The starting design is a nanobody (VHH) of 120 residues, modelled against an HTH gntR-type domain-containing protein from Actinomycetes. It sits across a short strand and the neighbouring loops of the target, using all three complementarity-determining regions (CDRs) and part of its framework.

Target sequence: MEWDPLRSRWEQVHEVITARIRAGTYPPGQRIPSLLDIQAEFGIANVTARKVLVKLREDGLVVSPPGMGTFVVRELPPETD

Starting design: EVQLVESGGGLVQPGGSLTLSCAASGSTFSDLYMAWYRQAPGKKRELVAEIYRDGRTDYMDSVKGRFTISRDNAKNSVYLQMNSLRAEDTAVYYCAALEFESPGYPLAHWGQGTLVTVSS

Here is the predicted structure of the unmutated complex.
């Protein structure tokens, strides 16, 4: 991935994963890559990858049931503004 | 509330086969994501196999080609066919389900576990 130095890395990774979810690369109800997979794919620290997952949950795009990983919600919220 | 009851565990010799069953009650079974996890003594619990509501499946690498997950919506059951069993497959196997009541608010359900022992 080619980084934009004017934006934080976690924001750029969040954008990529959001786009994958919206495009159906990760369809509703499907498991998304784990924290470790995100770290490995994007070459980012654990803390940075955790911020991405937190933001995805805050956006209502994913859920993370304890012990089961992270899944795309069944009905995606509309894109905000 | 969804309840999950596993069965089919036991003692088997290396190279043998077992079928695990998980009966679900208390919800619309065809809407559930279902999975099998396992936990060996002193190890972290790990995902073994999963089956989505649309029937798509996935497996951990070490069990591909040996284990098959399937579901029977008429019997509200999910199965794990385990062939070519190895000592490293020894673990307590847990059935798991995700119930999506609304966007962003899933309910996770776990069975009590069934022990599989692969030993001479």
């Amino acid at each position: 991935m080619e980084w934009d130095p004017l934006r934080s890395r976690w924001e750029q990774v969040h954008e990529v994963i959001t786009a994958r979810i919206r495009a159906g690369t990760y369809p509703p109800g499907q498991r998304i890559p784990s924290l470790l997979d995100i770290q490995a794919e994007f070459g980012i620290a654990n803390v940075t990858a955790r911020k991405v997952l937190v933001k995805l949950r805050e956006d209502g795009l994913v859920v993370s049931p304890p012990g089961m990983g992270t899944f795309v919600v069944r009905e995606l919220p509309p894109e905000t503004d | 509330e969804v309840q999950l009851v596993e069965s089919g565990g036991g003692l088997v010799q290396p190279g043998g086969s077992l079928t695990l069953s998980c009966a679900a009650s208390g919800s619309t079974f065809s809407d559930l994501y279902m999975a099998w996890y396992r936990q060996a003594p002193g190890k972290k619990r790990e995902l073994v196999a999963e089956i989505y509501r649309d029937g798509r499946t996935d497996y951990m690498d070490s069990v591909k080609g040996r284990f098959t997950i399937s579901r029977d919506n008429a019997k509200n059951s999910v199965y794990l066919q385990m062939n070519s069993l190895r000592a490293e497959d020894t673990a307590v196997y847990y059935c798991a389900a995700l119930e999506f009541e609304s966007p962003g608010y899933p309910l996770a359900h776990w069975g009590q576990g069934t022990l599989v022992t692969v030993s001479s």

Residues are numbered sequentially along each chain, without an antibody numbering scheme. On the strand, target Arg31 forms a salt bridge with binder Glu50 and hydrogen bonds with binder Tyr33 and Tyr37, while its backbone bonds to binder Tyr52. Next to it, target Gln30 makes a hydrogen bond with binder Arg56. The target's loops offer a mostly nonpolar surface of Val63, Pro65, Met68 and Phe71, which the binder covers with Tyr33, Leu98, Phe100, Pro106 and Trp110. Target Arg74 touches binder Phe100 and lies near another positive residue, binder Arg53.

All structures and outcomes here are computed rather than measured, with each effect drawn from a comparison of predicted interfaces. Every variant is made from the best design so far, called the parent, and judged against it.

The first variant carries Y33I in CDR1, and it underperforms the parent in silico by a wide margin. Binder Tyr33 spans two parts of the site, hydrogen bonding to target Arg31 while resting against target Met68 and Phe71. With isoleucine, the binder cannot be placed reliably, so there are no new contacts to read. A shorter, branched side chain with no polar group probably cannot do both jobs.

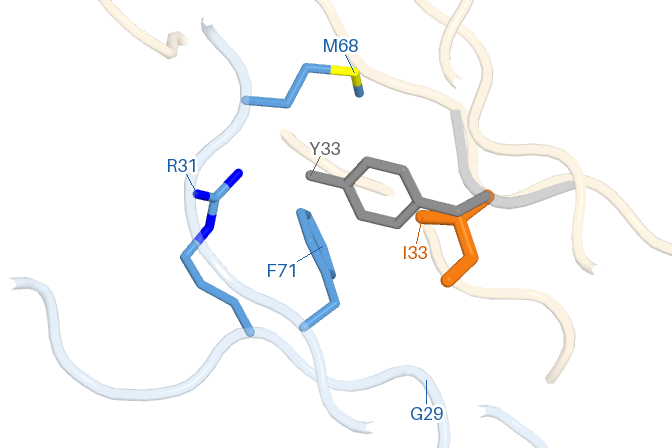
Y33I is overlaid on the parent's pose, with the old side chain in gray, the new one in orange and target Gly29, Arg31, Met68 and Phe71 in blue. The close-ups each come from a single predicted structure, whose polar contacts are dashed; the description keeps to bonds found in a majority of the models.

Y33H puts histidine at the same position and underperforms severely in silico, again leaving the docking uncertain. Histidine is aromatic and can form hydrogen bonds, but its reach is shorter than that of tyrosine. Together, the two variants suggest that serving target Arg31, Met68 and Phe71 at once takes a large ring with a polar tip.

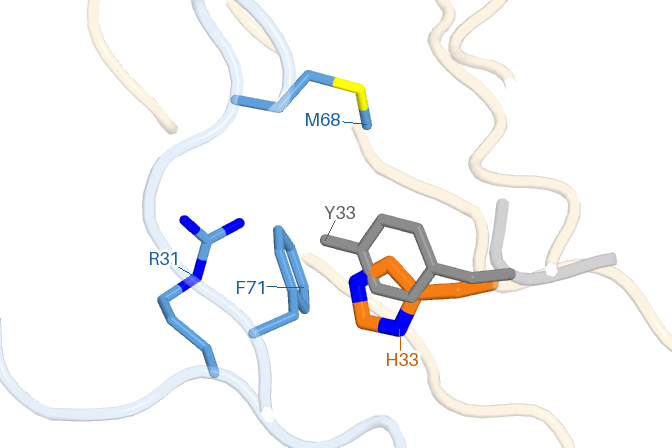
Y33H is shown with target Arg31, Met68 and Phe71.

With G104Y in CDR3, the variant outperforms the parent in silico. Glycine has no lasting contact with the target, whereas the tyrosine lies against target Val73 and Glu75. The rest of the interface adjusts. The backbone of binder Asp31 gains a hydrogen bond to target Arg74, binder Leu47 meets target Arg31, and binder Phe100 reaches target Val63. In exchange, Phe100 loses its backbone hydrogen bond to target Arg74, and binder Tyr52 leaves target Gly29. The ring plausibly helps by covering more target surface, though these shifts may also contribute. G104Y is carried forward.

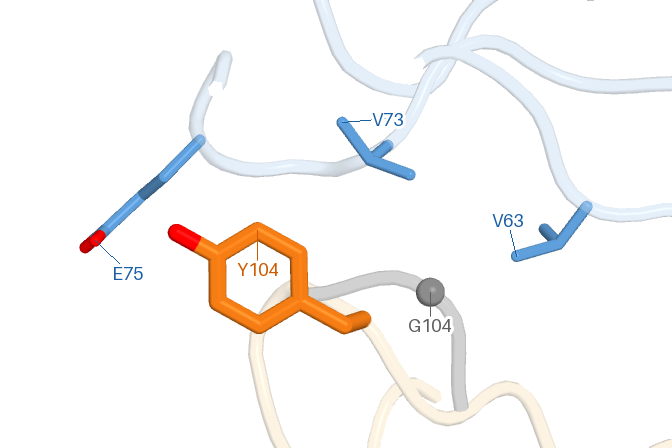
G104Y is shown with target Val63, Val73 and Glu75.

P106A, two residues along CDR3, underperforms the new parent heavily in silico. Binder Pro106 here nestles against target Val63 and Pro65, and the alanine variant has no dependable placement. Proline both supplies nonpolar surface and restricts the backbone, and the loop as it stands in this parent may rely on either property.

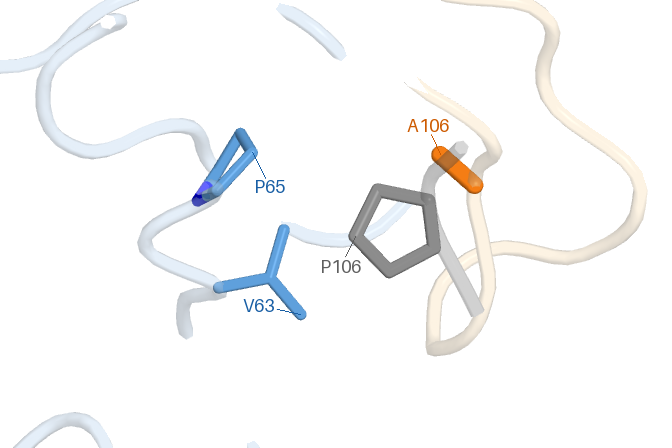
P106A is overlaid on the parent's pose beside target Val63 and Pro65.

In CDR2, R53N gives a variant that greatly underperforms in silico. Binder Arg53 is close to target Arg74, so removing its charge might be expected to relieve repulsion. Yet the two residues also pack together, as arginines can through their long chains and flat ends, and with asparagine no clear binding arrangement emerges. In this parent, the contact may be worth more than the repulsion costs.

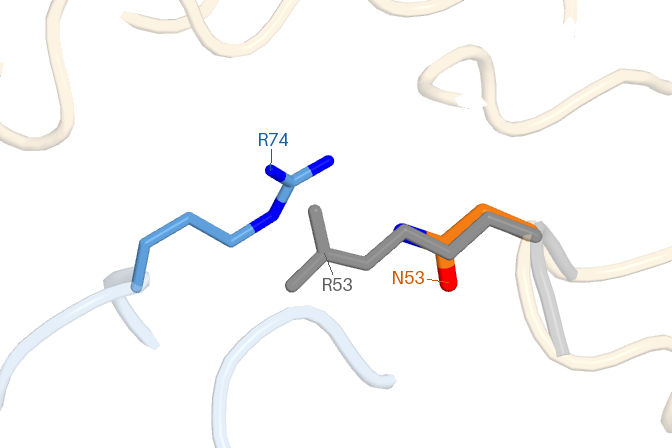
R53N is overlaid on the parent's pose beside target Arg74.

Combining R53N with P106A produces a variant that underperforms by a large margin in silico. The edits alter the contacts with target Arg74 and with target Val63 and Pro65 at once, and the complex is too uncertain to interpret. Each is damaging alone in this parent, and neither compensates for the other.

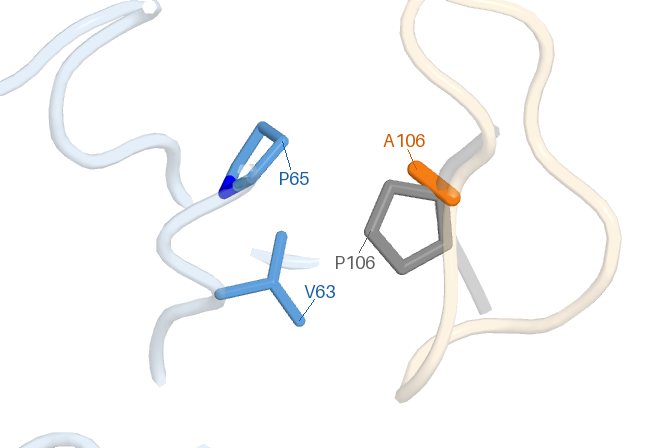
The P106A edit of the pair is overlaid on the parent's pose beside target Val63 and Pro65.

P106I introduces isoleucine into CDR3, and the variant falls far short of the parent in silico. A hydrophobic side chain should suit target Val63 and Pro65, but the binder finds no convincing position. Nonpolar character alone is evidently insufficient here, perhaps because a branched side chain fits differently from the compact proline ring.

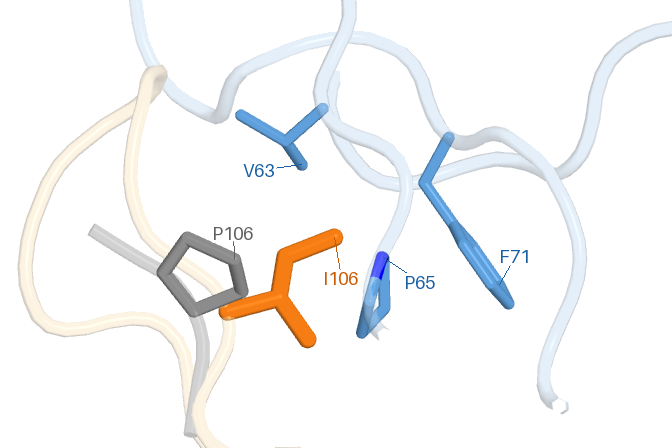
P106I is overlaid on the parent's pose beside target Val63, Pro65 and Phe71.

When the edit is P106E, the variant underperforms sharply in silico. Its contacts cannot be assigned with confidence. In the parent's arrangement, glutamate would bring a charge up to target Val63 and Pro65, whose side chains offer nothing to replace the water that a carboxylate gives up on burial.

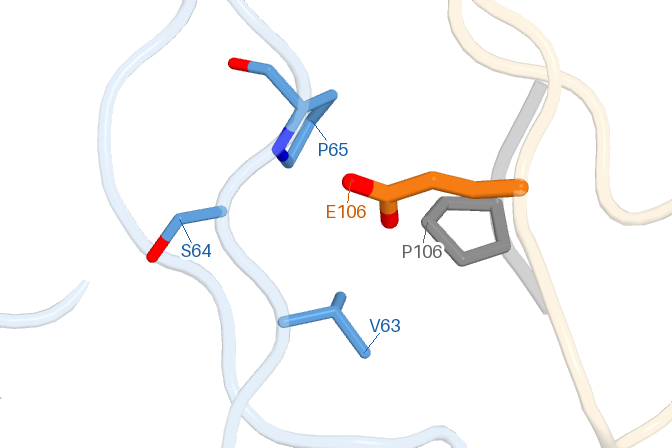
P106E is overlaid on the parent's pose beside target Val63, Ser64 and Pro65.

The neighbouring edit L107T performs about level with the parent in silico. Neither leucine nor threonine keeps a contact with the target, which fits the tolerance for a smaller, more polar residue at this CDR3 position. The parent stays as it is.

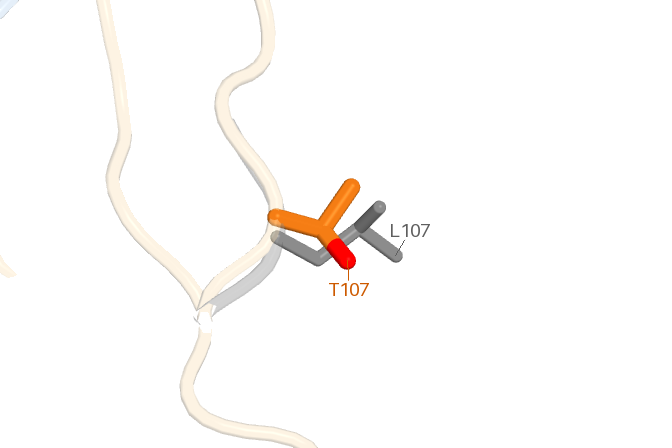
L107T is shown with no target residue near enough to draw.

A variant pairing R53N with A108L in CDR3 strongly underperforms in silico. In the parent, binder Arg53 touches target Arg74 and binder Ala108 touches target Met68, while the variant has no well-defined docking. Leucine might crowd the methionine, but R53N alone already causes a large loss in this parent, so the effect of A108L cannot be separated.

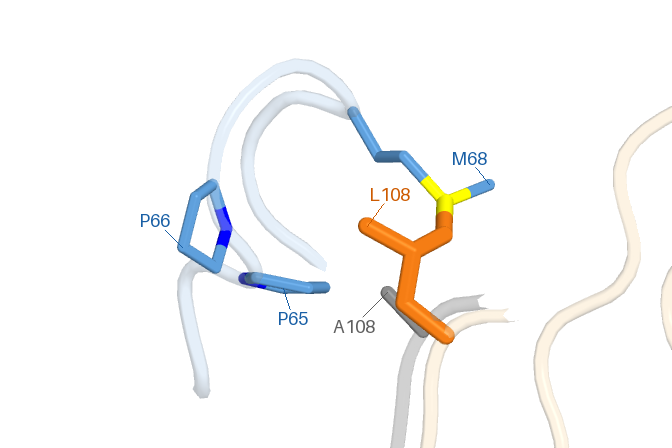
The A108L edit of the pair is shown with target Pro65, Pro66 and Met68.

Made together in CDR3, Y105R and L107T outperform the parent in silico. Neither position holds a steady contact with the target before or after, so the contacts do not explain the gain. Since L107T alone changes little, the comparison points to Y105R, acting either by itself or with the threonine. An influence on the loop's preferred shape is one possibility. Both edits join G104Y in the parent.

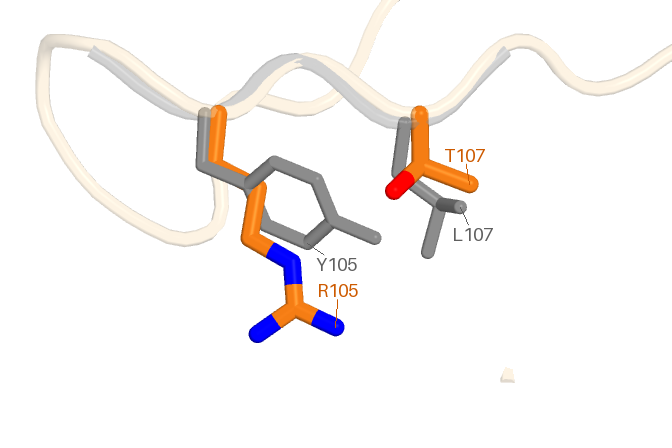
Y105R and L107T are shown with no target residue near enough to draw.

On this parent, R53N makes no appreciable difference in silico. Asparagine only grazes target Arg74, giving up most of the arginine's packing along with its unfavorable charge. The large loss seen earlier therefore depends on the surrounding sequence, and the revised CDR3 may make the binder less reliant on this contact. The parent keeps Arg53.

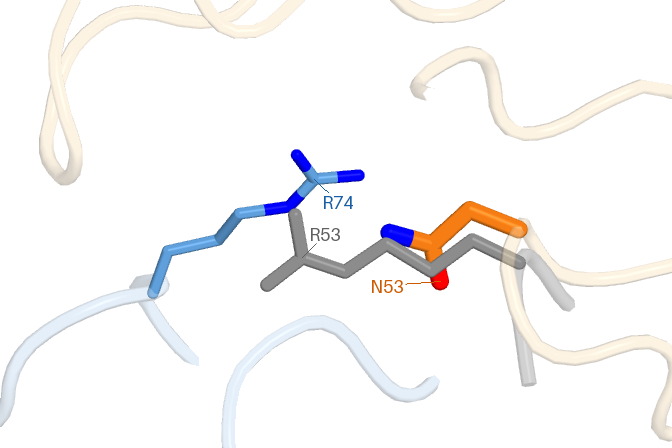
R53N is shown with target Arg74.

R56S in CDR2, combined with A108L, underperforms by a long way in silico. The parent has a hydrogen bond from binder Arg56 to target Gln30 and a contact from binder Ala108 to target Met68, but the variant yields no trustworthy complex. Serine may be too short to keep the bond, leucine may be too bulky for its place, or both. Neither edit is tested alone, so the cause remains open.

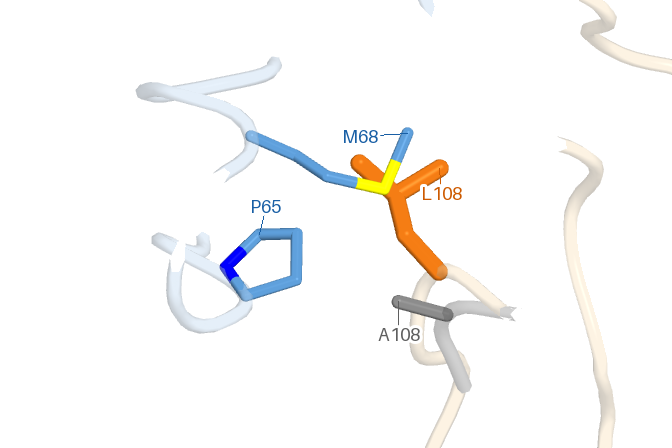
The A108L edit of the pair is overlaid on the parent's pose beside target Pro65 and Met68.

The CDR3 variant F100D underperforms drastically in silico. Binder Phe100 lies against target Val63 and Arg74, and with aspartate the binder's position becomes uncertain. An acid could in principle pair with the arginine, but it lacks the broad nonpolar face that lets phenylalanine contact a valine and an arginine together.

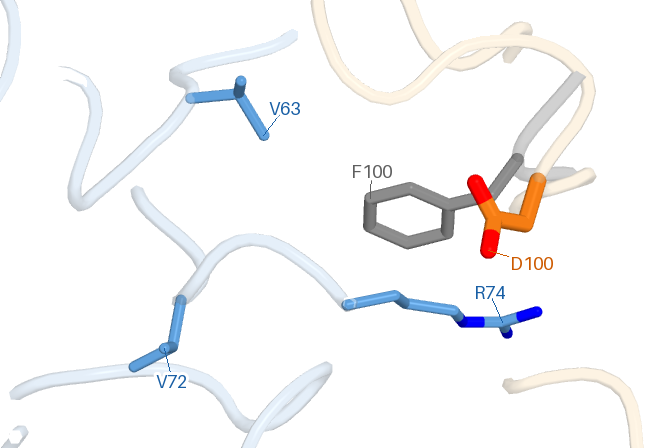
F100D is overlaid on the parent's pose beside target Val63, Val72 and Arg74.

F100E offers an acid one methylene longer, and it too greatly underperforms in silico. No reliable arrangement replaces the ring's contacts with target Val63 and Arg74. The shared result suggests that the trouble lies in losing the ring or introducing a charge, more than in the reach of the side chain.

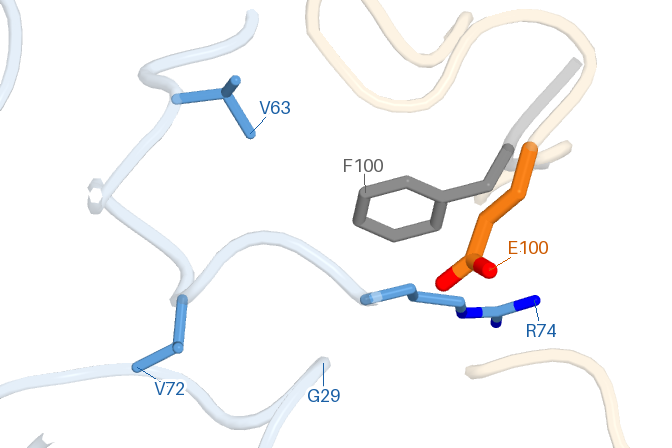
F100E is overlaid on the parent's pose beside target Gly29, Val63, Val72 and Arg74.

Y52F removes a single hydroxyl from CDR2, and the variant underperforms the parent by a wide margin in silico. Binder Tyr52 rests on target Gln30 and hydrogen bonds to the backbone of target Arg31. Phenylalanine preserves the packing but loses the bond, which makes that bond the likely cause. Exposed backbone groups on a strand need polar partners when a binder covers them, and a bare ring cannot fill that role.

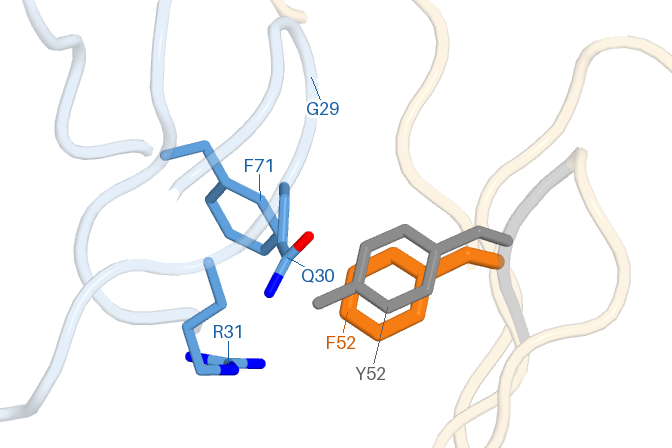
Y52F is shown with target Gly29, Gln30, Arg31 and Phe71.

P106A, now flanked by binder Arg105 and Thr107, outperforms the parent in silico. Alanine only brushes target Val63 and Pro65, where proline packs against both. Meanwhile, binder Phe100 gains contacts with target Gly29 and Val73, and binder Tyr104 loses its contact with Val73. Replacing the proline may let this version of the loop settle with Phe100 more fully engaged. The same edit causes a large loss in the parent lacking Y105R and L107T, so its value depends on those neighbours. P106A is kept.

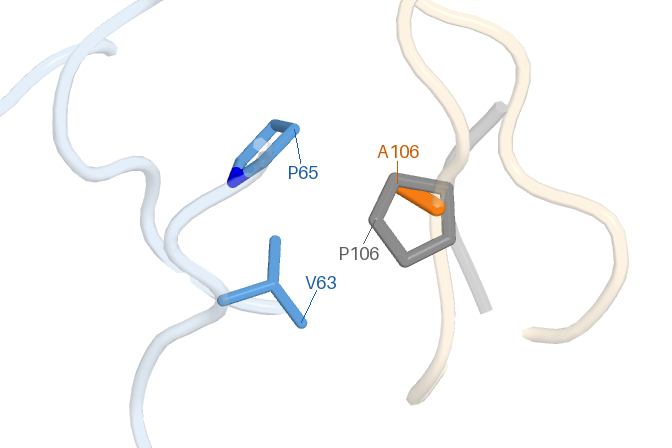
P106A is shown with target Val63 and Pro65.

The best design overall thus carries G104Y, Y105R, P106A and L107T, four consecutive edits in CDR3. It far outperforms the starting design in silico, and its interface is predicted with moderate confidence.

Final design: EVQLVESGGGLVQPGGSLTLSCAASGSTFSDLYMAWYRQAPGKKRELVAEIYRDGRTDYMDSVKGRFTISRDNAKNSVYLQMNSLRAEDTAVYYCAALEFESPYRATAHWGQGTLVTVSS

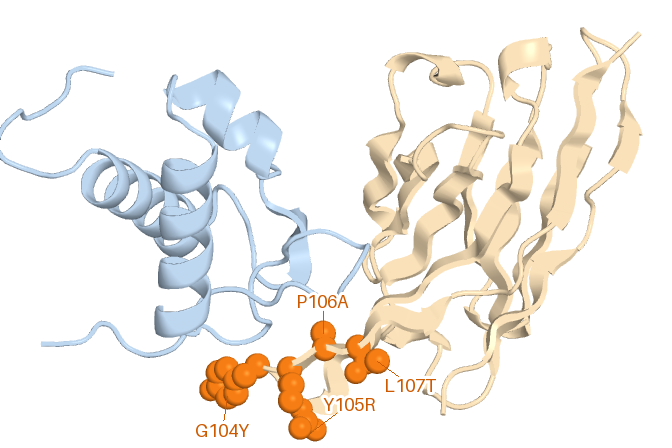
The whole final complex is shown with the target in pale blue, the binder in pale orange and the side chains that differ from the start as orange spheres.

Along the target's strand, the predictions favor well-placed polar groups. Binder Glu50 supplies the countercharge to target Arg31, binder Tyr33, Tyr37 and Tyr52 hydrogen bond to the same residue, and binder Arg56 bonds to target Gln30. Tyrosine is preferred at binder positions 33 and 52 over every replacement tried. The case for Tyr37, Glu50 and Arg56 rests mainly on their modelled contacts, since none is edited alone.

Over the target's loops, the predictions favor aromatic and nonpolar packing. Binder Phe100 contacts target Gly29, Val63, Val73 and Arg74, and binder Tyr104 extends the interface to target Glu75. Binder Tyr33, Leu98, Ala108 and Trp110 gather around target Met68, while the backbones of binder Asp31 and Pro103 hydrogen bond to target Arg74. Alanine is favored at binder position 106 when Arg105 and Thr107 flank it, and proline with the original neighbours.

The predictions argue against shortening binder Tyr33, removing the hydroxyl of Tyr52, or turning Phe100 into an acid merely because a target arginine is near. Isoleucine and glutamate at binder position 106 fare poorly in the one parent where they are tried, and leucine at 108 remains suspect but unproven. At binder positions 53 and 106, the predicted effect of an edit changes with the CDR3 sequence, so both are best judged afresh whenever that loop changes.